# Mutating a minibinder against a DUF6036 domain-containing protein

The target is a bacterial DUF6036 domain-containing protein.

Target sequence: MRNALDKSGLKKFMRAIAASAPTRGHYRIYITGGGTAVEMGWRESTLDVDLSVDREDVLRDVQAIKEKLNINIELASPADFVPALPGSDDRHVHILTLQNVSFYHYDPYGQFLSKVVRGFEKDLRDADSLIRSGLVVPERMKSLLGRIPKEIYQKYPNLSPSAVERAVLKYLERYPTG

Starting binder sequence: GLTPSERVRRSLARLEERRRAFFARAGIEPTPEDEAFAAERTGRFALFVARMLGLSPSQAREISRELKREQ

This is the structural model for those sequences.
């Protein structure tokens, strides 16, 4: 049985991971999905938090931590579902650093792309929050989208470059230019 | 169970379902360009799926030949 995760629970998770992390080197953890929405205050809780890491051994105790806190956290990245955008590593948004572990929101533009492509009502509300918070600027989203190498779409068989572009541009019509 | 060819076919059917669902949810229609992109991927994608299922290169090529003949 799993609990909906709120901001307090997310912070407890981050502390537990950092406390159990190996002590040598530095670790980076990227939060996406409902975790970003809860951390930013757009939603009070979520049943779906995805995370990815730069070095997997930071998660060596993750199963025990999930069981102790009774939470559902999955290992996934927006790049599993949509092409990574150019410069993604430079756009992660720092949340906090605990000891030698730094936590980030995954590139908001990558999160936006994933949510528009998934297209369920909740995803589109999160996409709207990304724009209204200033984390995603529509004109920059359009620019980054056009810079995705077409070859990368070979890894995403349900997508084509022109279809993804049309879907994003159609969604962005709801926001004024200018 | 399923033969290797049948497992590849099921995987391809699920991917086509996901492709159609994307168009439906986005509220856009496939264009001839989208269909050509998807069709070009059929042979290479069948090989990719076969590798994900753990088939040998020769098994994957044979399945790809079978699927092309059905087109």
């Amino acid at each position: 049985m799993r609990n909906a995760l709120d901001k307090s629970g997310l912070k407890k998770f981050m502390r537990a991971i950092a406390a159990s992390a190996p002590t040598r080197g530095h670790y980076r953890i990227y939060i996406t999905g409902g975790g970003t929405a809860v951390e930013m205050g757009w939603r009070e809780s979520t049943l779906d938090v995805d995370l990815s890491v730069d070095r997997e051994d930071v998660l060596r105790d993750v199963q025990a931590i999930k069981e102790k806190l009774n939470i559902n956290i999955e290992l996934a990245s927006p790049a599993d579902f949509v092409p990574a955008l150019p410069g993604s590593d430079d756009r992660h948004v720092h949340i906090l650093t605990l000891q030698n572990v730094s936590f980030y929101h995954y590139d908001p533009y990558g999160q936006f792309l994933s949510k528009v492509v998934r297209g369920f009502e909740k995803d589109l509300r999160d996409a709207d929050s990304l724009i209204r918070s200033g984390l995603v600027v529509p004109e920059r989203m359009k620019s980054l989208l056009g810079r995705i190498p077409k070859e990368i779409y070979q890894k995403y068989p349900n997508l084509s470059p022109s279809a993804v572009e049309r879907a994003v541009l159609k969604y962005l019509e709801r926001y004024p230019t200018g | 169970g399923l033969t290797p060819s049948e497992r590849v076919r099921r995987s391809l059917a699920r991917l086509e379902e996901r492709r159609r669902a994307f168009f439906a949810r986005a509220g856009i229609e496939p264009t001839p360009e989208d269909e050509a992109f998807a069709a070009e991927r059929t042979g290479r994608f069948a090989l990719f799926v076969a590798r994900m299922l753990g088939l040998s290169p020769s098994q994957a090529r044979e399945i790809s030949r079978e699927l092309k003949r059905e087109q």

Every structure and binding outcome here comes from prediction rather than measurement.

## Step 1: Thr31 to Leu

With binder Thr31 changed to Leu, predicted binding heads sharply downward. Thr31 sits in the loop between the first two helices and only grazes target Arg166, yet the mutant cannot be placed reliably on the target. So light a contact does not explain the loss; perhaps the small, polar threonine helps shape the loop. The starting design remains the parent, the design on which mutations are made.

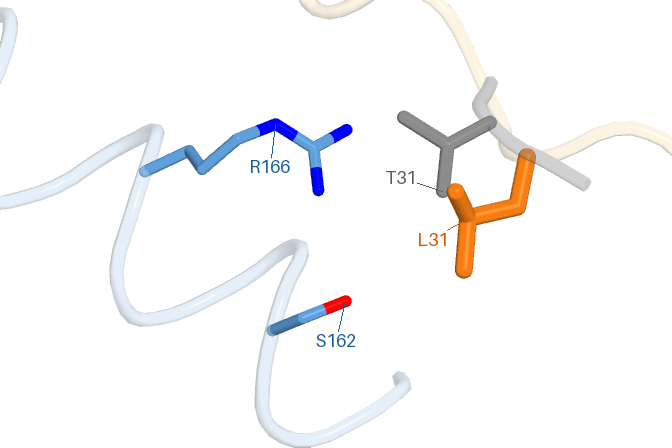
Thr31 to Leu, overlaid on the parent's pose near target Ser162 and Arg166, with the old side chain gray, the new one orange and target residues blue. Each close-up shows one of several predicted models, with close polar atoms joined by dashes; the text counts only contacts that most of the models share.

## Step 2: Ile28 to Leu, Asp34 to Lys, Phe45 to Trp

Owing to Ile28 to Leu, Asp34 to Lys and Phe45 to Trp, the complex is predicted to weaken greatly. In the parent, loop residue Ile28 rests on target Ala163, Arg166 and Ala167, and Phe45 in helix 2 meets target Pro157. Asp34, also in helix 2, hydrogen bonds to target Ser160 and Ser162 and forms a salt bridge with target Arg166.

The mutant has no dependable pose and is dropped. A positive lysine facing that arginine is a plausible cause, though the three mutations cannot be separated.

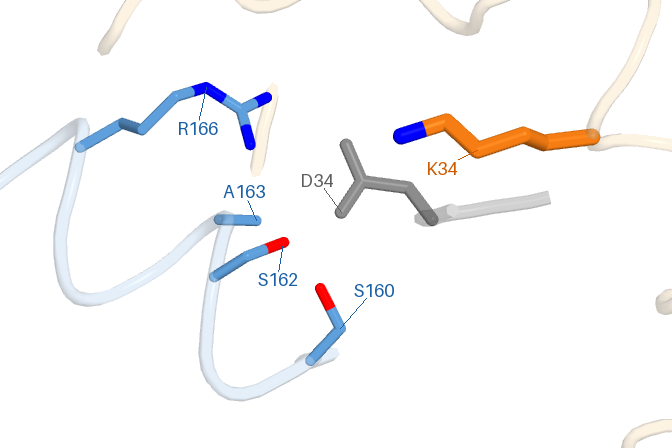
Asp34 to Lys, overlaid on the parent's pose, with target Ser160, Ser162, Ala163 and Arg166.

## Step 3: Phe22 to Tyr, Thr31 to Tyr, Asp34 to Met

The model suggests that Phe22 to Tyr, Thr31 to Tyr and Asp34 to Met leave affinity far lower than before. Phe22, in helix 1, normally lies in a hydrophobic patch formed by target Val117, Leu159, Ala163, Val164 and Ala167. This variant brings a hydroxyl to that patch, enlarges a loop residue and removes the salt bridge's negative charge. Any of these could explain why no convincing complex emerges, and the parent stays.

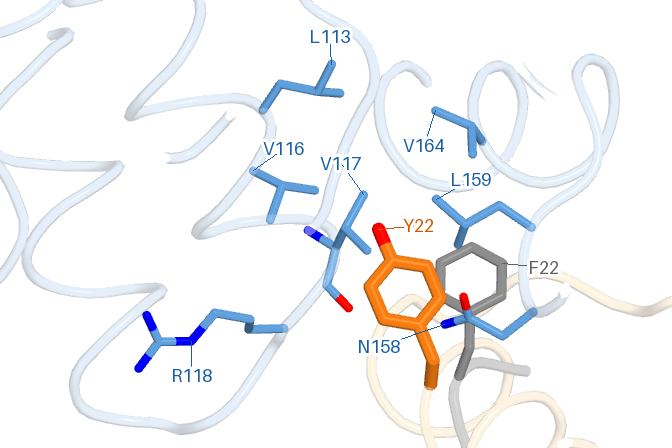
Phe22 to Tyr, overlaid on the parent's pose, with target residues including Val117, Leu159 and Val164.

## Step 4: Arg41 to Met

The modeled complex suggests that Arg41 to Met binds much more tightly than the parent. Arg41, in helix 2, hydrogen bonds to the backbone of target Tyr153 and Gln154 and leans on the latter. Methionine gives up those bonds and lies against target Gln154 and Pro157. Elsewhere, binder Arg19 gains a hydrogen bond to the backbone of target Pro157, binder Phe45 leaves that proline, and binder Phe37 reaches target Leu159.

Taking a charged group out of water is costly, so a flexible nonpolar chain may suit this spot better despite the lost bonds. This variant becomes the parent.

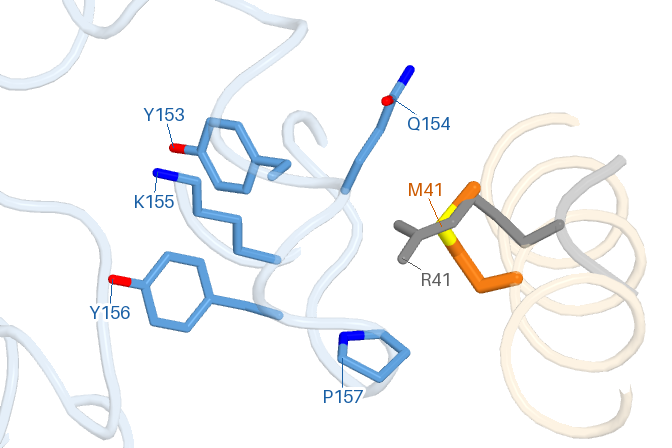
Arg41 to Met beside target Tyr153 through Pro157.

## Step 5: Ser5 to Arg, Ala24 to Arg, Phe37 to Trp

For Ser5 to Arg, Ala24 to Arg and Phe37 to Trp, the direction of predicted binding is upward. Positions 5 and 24, in helix 1, have no lasting target contact before or after. In helix 2, Trp37 keeps phenylalanine's contacts with target Tyr153, Leu159, Ser160 and Pro161 and adds target Pro157, which binder Phe45 also regains. Hydrogen bonds from binder Asp34 to target Ser162 and from binder Arg44 to target Gln154 disappear.

The larger ring is the likeliest contributor, but it is not tested alone. All three mutations carry forward.

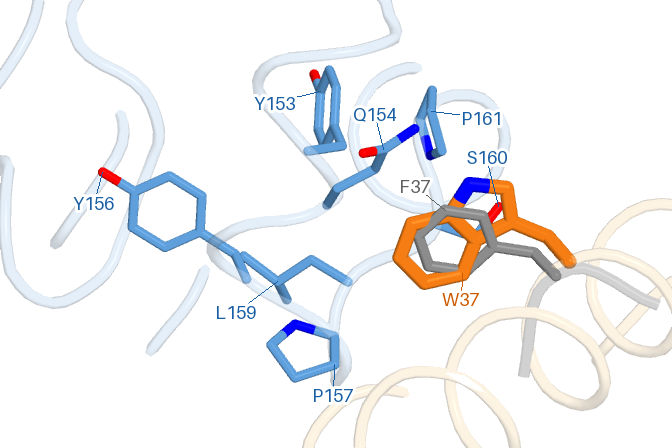
Phe37 to Trp among target residues including Tyr153, Pro157, Leu159 and Pro161.

## Step 6: Arg14 to Asp

After Arg14 to Asp, the predicted complex stays about as strong as before. Neither side chain at this helix 1 position engages the target, which probably explains why reversing the charge matters so little. Binder Arg44 recovers its hydrogen bond to target Gln154 without evident benefit, and the parent is retained.

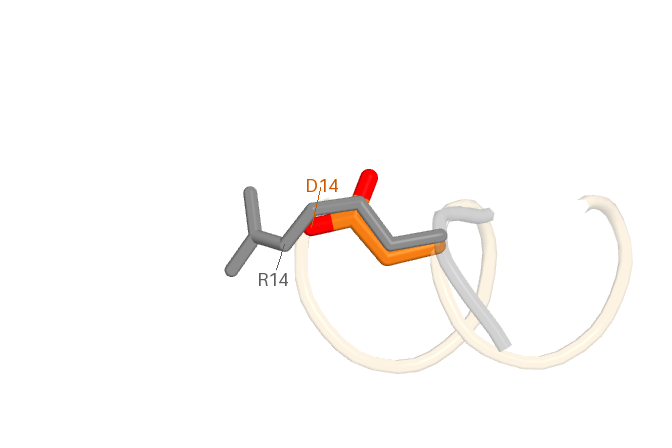
Arg14 to Asp, with no target residue near enough to draw.

## Step 7: Phe22 to Tyr

The model suggests that Phe22 to Tyr, now on its own, leaves affinity much lower than before. Tyrosine still touches target Val117, Leu159, Ala163 and Val164 and hydrogen bonds to the backbone of the last two, but it loses target Ala167. Binder Ile28 shifts from target Arg166 to Ala167.

Tyrosine differs from phenylalanine by one hydroxyl, so the new bonds apparently fail to repay the cost of fitting a polar group into this hydrophobic patch. The mutation, which may also have hurt in step 3, is discarded.

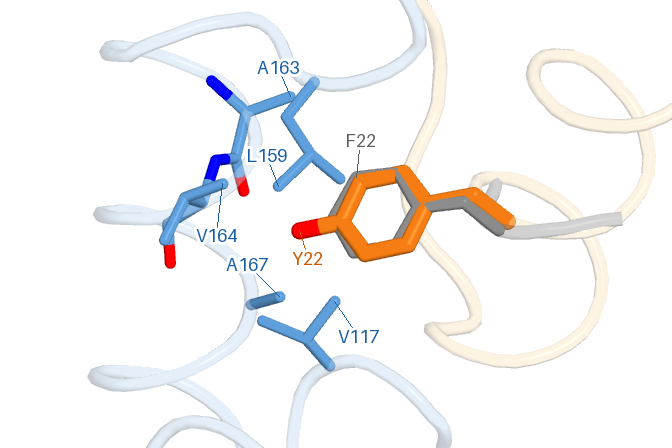
Phe22 to Tyr with target Val117, Leu159, Ala163, Val164 and Ala167.

## Step 8: Glu33 to Tyr, Trp37 to Phe, Met41 to Val

In the modeled complex, Glu33 to Tyr, Trp37 to Phe and Met41 to Val loosen binding greatly relative to the parent. The binder adopts a different pose. Whereas Glu33 skims target Ser162, Tyr33 hydrogen bonds to the backbone of target Asp80. Phe37 moves to target Lys155 and Tyr156, and Val41 has no stable partner. Shrinking two packing residues on helix 2 may undermine the original fit, although the tyrosine could also contribute. The parent stands.

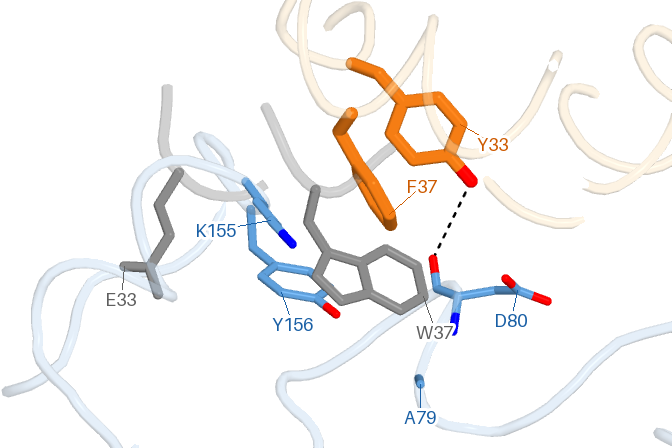
Trp37 to Phe and Glu33 to Tyr, with the parent overlaid on the variant's pose, near target Ala79, Asp80, Lys155 and Tyr156.

## Step 9: Phe22 to Arg, Ile28 to Leu, Trp37 to Arg

With Phe22 to Arg, Ile28 to Leu and Trp37 to Arg, predicted binding moves steeply downward. No trustworthy pose remains, so new contacts cannot be read. The parent's Phe22 and Trp37 both cover broad surfaces that include target Leu159, and replacing both rings with charged chains probably removes much of the hydrophobic interface. The leucine's share is unknown, and nothing is kept.

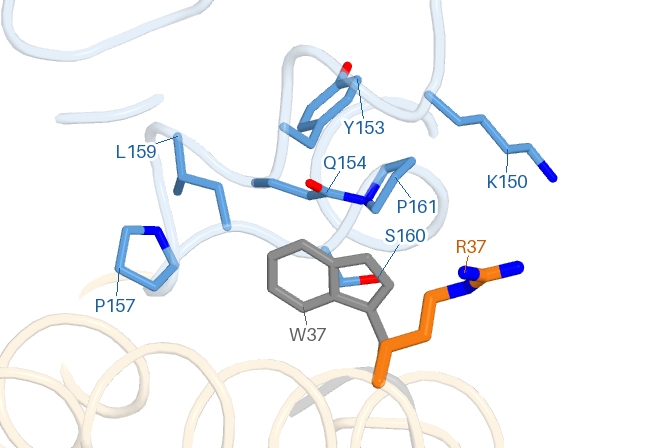
Trp37 to Arg, overlaid on the parent's pose, with target residues including Lys150, Tyr153, Leu159 and Pro161.

## Step 10: Leu15 to Phe, Ile28 to Thr, Asp34 to Glu

Owing to Leu15 to Phe, Ile28 to Thr and Asp34 to Glu, the computed complex becomes far weaker. In helix 1, Phe15 meets target Pro157 and Asn158 just as leucine does. Thr28 loses isoleucine's packing against target Ala163 and Arg166, merely brushing target Arg166 and Lys170. Glu34 preserves the salt bridge but trades the hydrogen bond with target Ser160 for bonds to target Ser162 and the Ala163 backbone.

Poorer loop packing or the longer acid's altered reach could be responsible. The parent is unchanged.

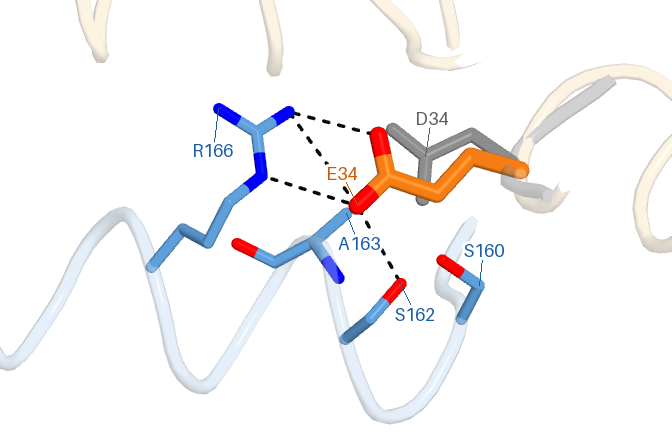
Asp34 to Glu with target Ser160, Ser162, Ala163 and Arg166.

## Step 11: Arg25 to Met, Glu29 to Arg, Asp34 to His

The model puts affinity after Arg25 to Met, Glu29 to Arg and Asp34 to His far below the parent's. In the parent, Arg25 of helix 1 hydrogen bonds to the backbone of target Arg118 and lies along target Gly119 and Phe120, while the backbone of loop residue Glu29 bonds to target Arg166. The variant cannot be positioned with confidence and is set aside. Removing two acids near that target arginine while adding a positive charge looks unfavorable, and losing Arg25 may compound it.

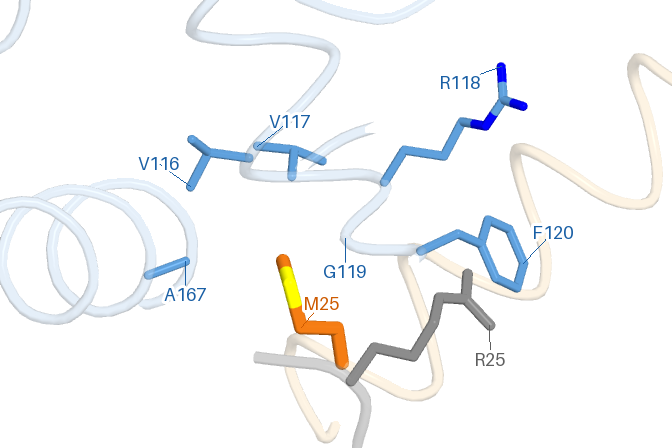
Arg25 to Met, overlaid on the parent's pose, with target Val116 through Phe120 and Ala167.

## Step 12: Ala26 to Phe, Pro30 to Lys, Glu33 to Arg

The modeled complex suggests that Ala26 to Phe, Pro30 to Lys and Glu33 to Arg loosen binding. At the end of helix 1, Phe26 replaces alanine's faint contacts with packing against target Val116 and Ala167, and its backbone bonds to target Lys170. Lys30 loses proline's light touch on target Arg166, and Arg33 still only skims target Ser162. Meanwhile, binder Arg25 gains a bond to the backbone of target Val117 but leaves target Phe120, and binder Ile28 leaves target Arg166.

The new ring may displace its neighbors, or the loop may miss proline's rigidity. The parent stays.

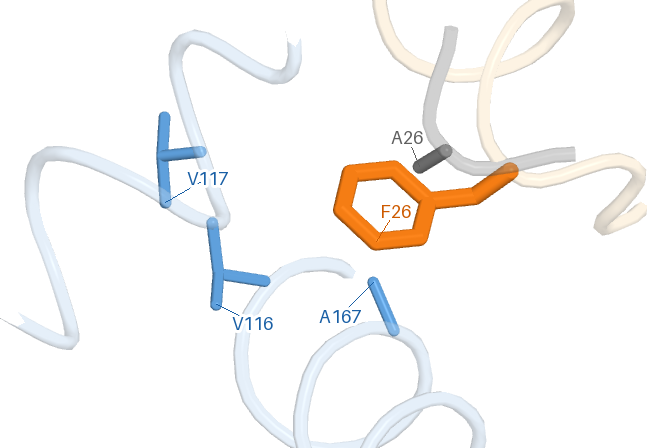
Ala26 to Phe with target Val116, Val117 and Ala167.

## Step 13: Glu17 to Arg

For Glu17 to Arg, predicted binding shows no clear movement either way. This helix 1 position has no persistent target contact with either charge, much like position 14. Binder Ile28 picks up target Ala167 while binder Phe45 loses target Pro157. The mutation is not carried forward.

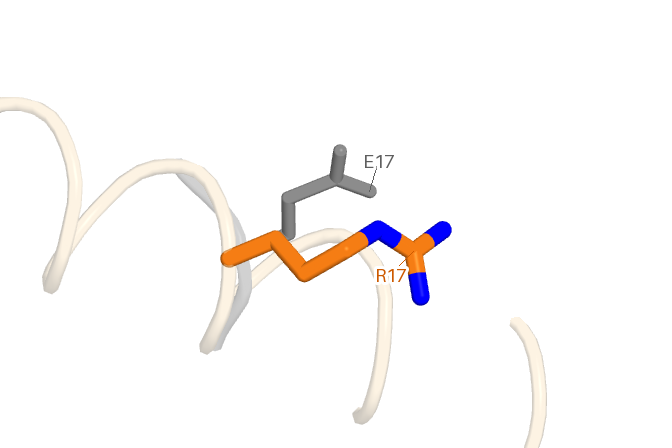
Glu17 to Arg, with no target residue within drawing range.

## Step 14: Gly43 to Leu, Met52 to Lys, Ser64 to Val

Owing to Gly43 to Leu, Met52 to Lys and Ser64 to Val, the complex is expected to strengthen. Positions 43 and 52 lie in helix 2 and position 64 in helix 3, and none holds a target contact before or after. The interface gains a hydrogen bond from binder Asp34 to the backbone of target Ala163.

Direct contacts do not explain this result. Leucine favors helices more than glycine does, so a steadier binder fold is one possibility, but no single mutation can be credited. This variant becomes the parent.

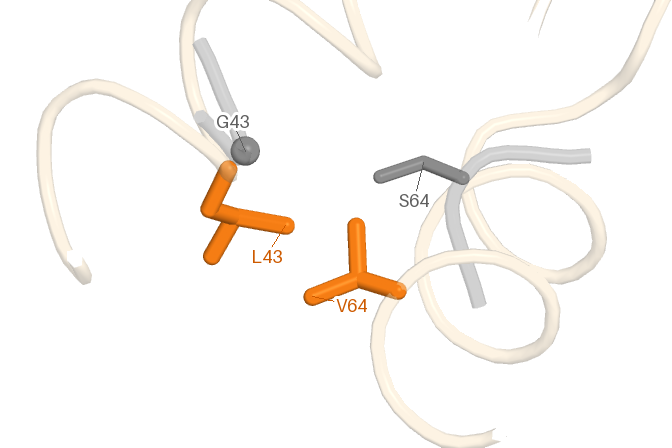
Gly43 to Leu and Ser64 to Val, with no target residue close enough to show.

## Step 15: Arg18 to Ser, Arg19 to Gln, Asp34 to Ser

The model suggests that Arg18 to Ser, Arg19 to Gln and Asp34 to Ser leave affinity far lower than before. In helix 1, Ser18 swaps packing against target Asn158 for a hydrogen bond, and Gln19 preserves arginine's contacts with target Pro157 and Asn158. Ser34 keeps only glancing contacts, losing the hydrogen bonds to target Ser160 and Ala163 and the salt bridge to target Arg166. That makes position 34 the main suspect, and the variant is dropped.

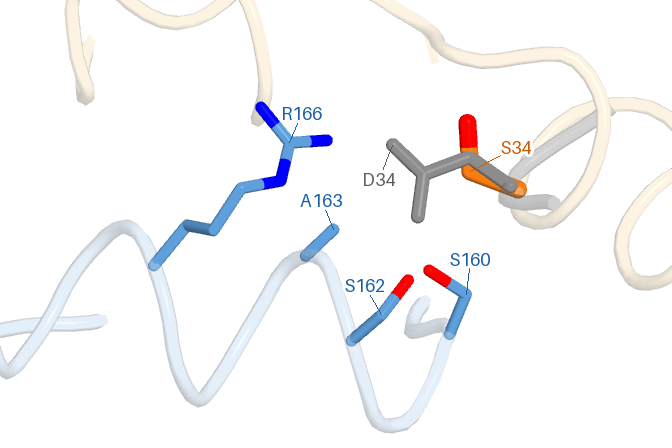
Asp34 to Ser with target Ser160, Ser162, Ala163 and Arg166.

## Step 16: Ile28 to Leu, Glu29 to Ala, Arg44 to Ser

In the modeled complex, Ile28 to Leu, Glu29 to Ala and Arg44 to Ser leave binding about level with the parent's. Leu28 still rests on target Arg166 and Ala167, though not Ala163. Ala29 loses the backbone bond to target Arg166, Ser44 in helix 2 leaves target Gln154, and the backbone of binder Ala26 gains a bond to target Lys170.

The lost contacts seem dispensable or compensated, which hints that Leu28 was not the main problem in steps 2 and 9. The parent is kept.

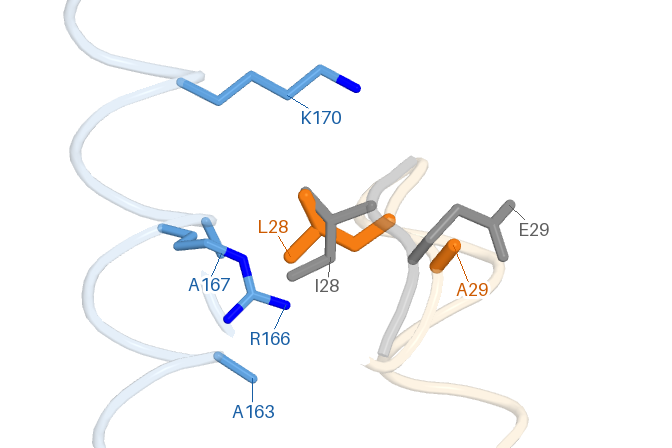
Ile28 to Leu and Glu29 to Ala with target Ala163, Arg166, Ala167 and Lys170.

## Step 17: Arg9 to Gln, Phe23 to Leu, Trp37 to Arg

With Arg9 to Gln, Phe23 to Leu and Trp37 to Arg, predicted binding goes down. In helix 1, position 9 stays clear of the target, while Leu23 scarcely reaches target Ala163, where phenylalanine rests. Arg37 hydrogen bonds to the backbone of target Tyr153 and Leu159 and still meets target Ser160 and Pro161, but lacks tryptophan's packing against target Lys150 and Tyr153. Binder Arg19 and Asp34 also lose their bonds to the target backbone. Losing either ring could account for the decline, and the parent stands.

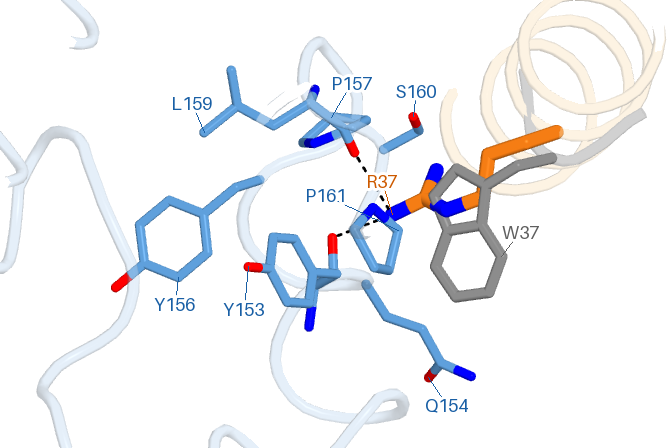
Trp37 to Arg with target residues including Tyr153, Leu159, Ser160 and Pro161.

## What this target wants from a binder

The best design is the one from step 14, predicted to bind far better than the start. It carries Ser5 to Arg, Ala24 to Arg, Phe37 to Trp, Arg41 to Met, Gly43 to Leu, Met52 to Lys and Ser64 to Val.

Final binder sequence: GLTPRERVRRSLARLEERRRAFFRRAGIEPTPEDEAWAAEMTLRFALFVARKLGLSPSQAREIVRELKREQ

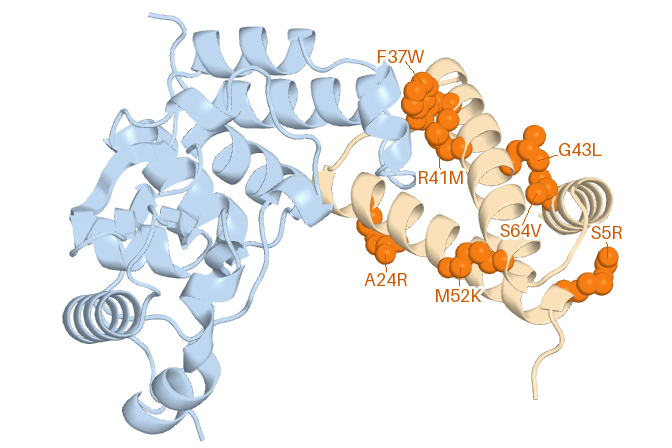
The final complex, with the target pale blue, the binder pale orange and side chains that differ from the start as orange spheres.

The predictions favor a largely nonpolar interface: phenylalanine at binder position 22 in the patch around target Val117 and Val164, a large aromatic at 37 against target Tyr153 and Pro161, and methionine at 41 beside target Gln154 and Pro157. Single mutations support the choices at 22 and 41, while the case for 37 rests on combined changes.

They also favor aspartate at binder position 34, facing target Ser160 and Arg166. Every variant replacing it fares far worse, although none changes it alone. In the binder's loop, isoleucine or leucine suits position 28, and threonine is favored at 31. Binder Leu15, Arg18, Arg19, Phe23 and Arg25 complete the interface, with their individual importance untested.

The changes to avoid, by these predictions, are a hydroxyl or charge at 22, bulk at 31, loss of the short acid at 34, and shrinking 37 and 41 together. Charge reversals at 14 and 17 matter little, and extra hydrogen bonds are no assurance of tighter predicted binding when they come at the expense of nonpolar packing.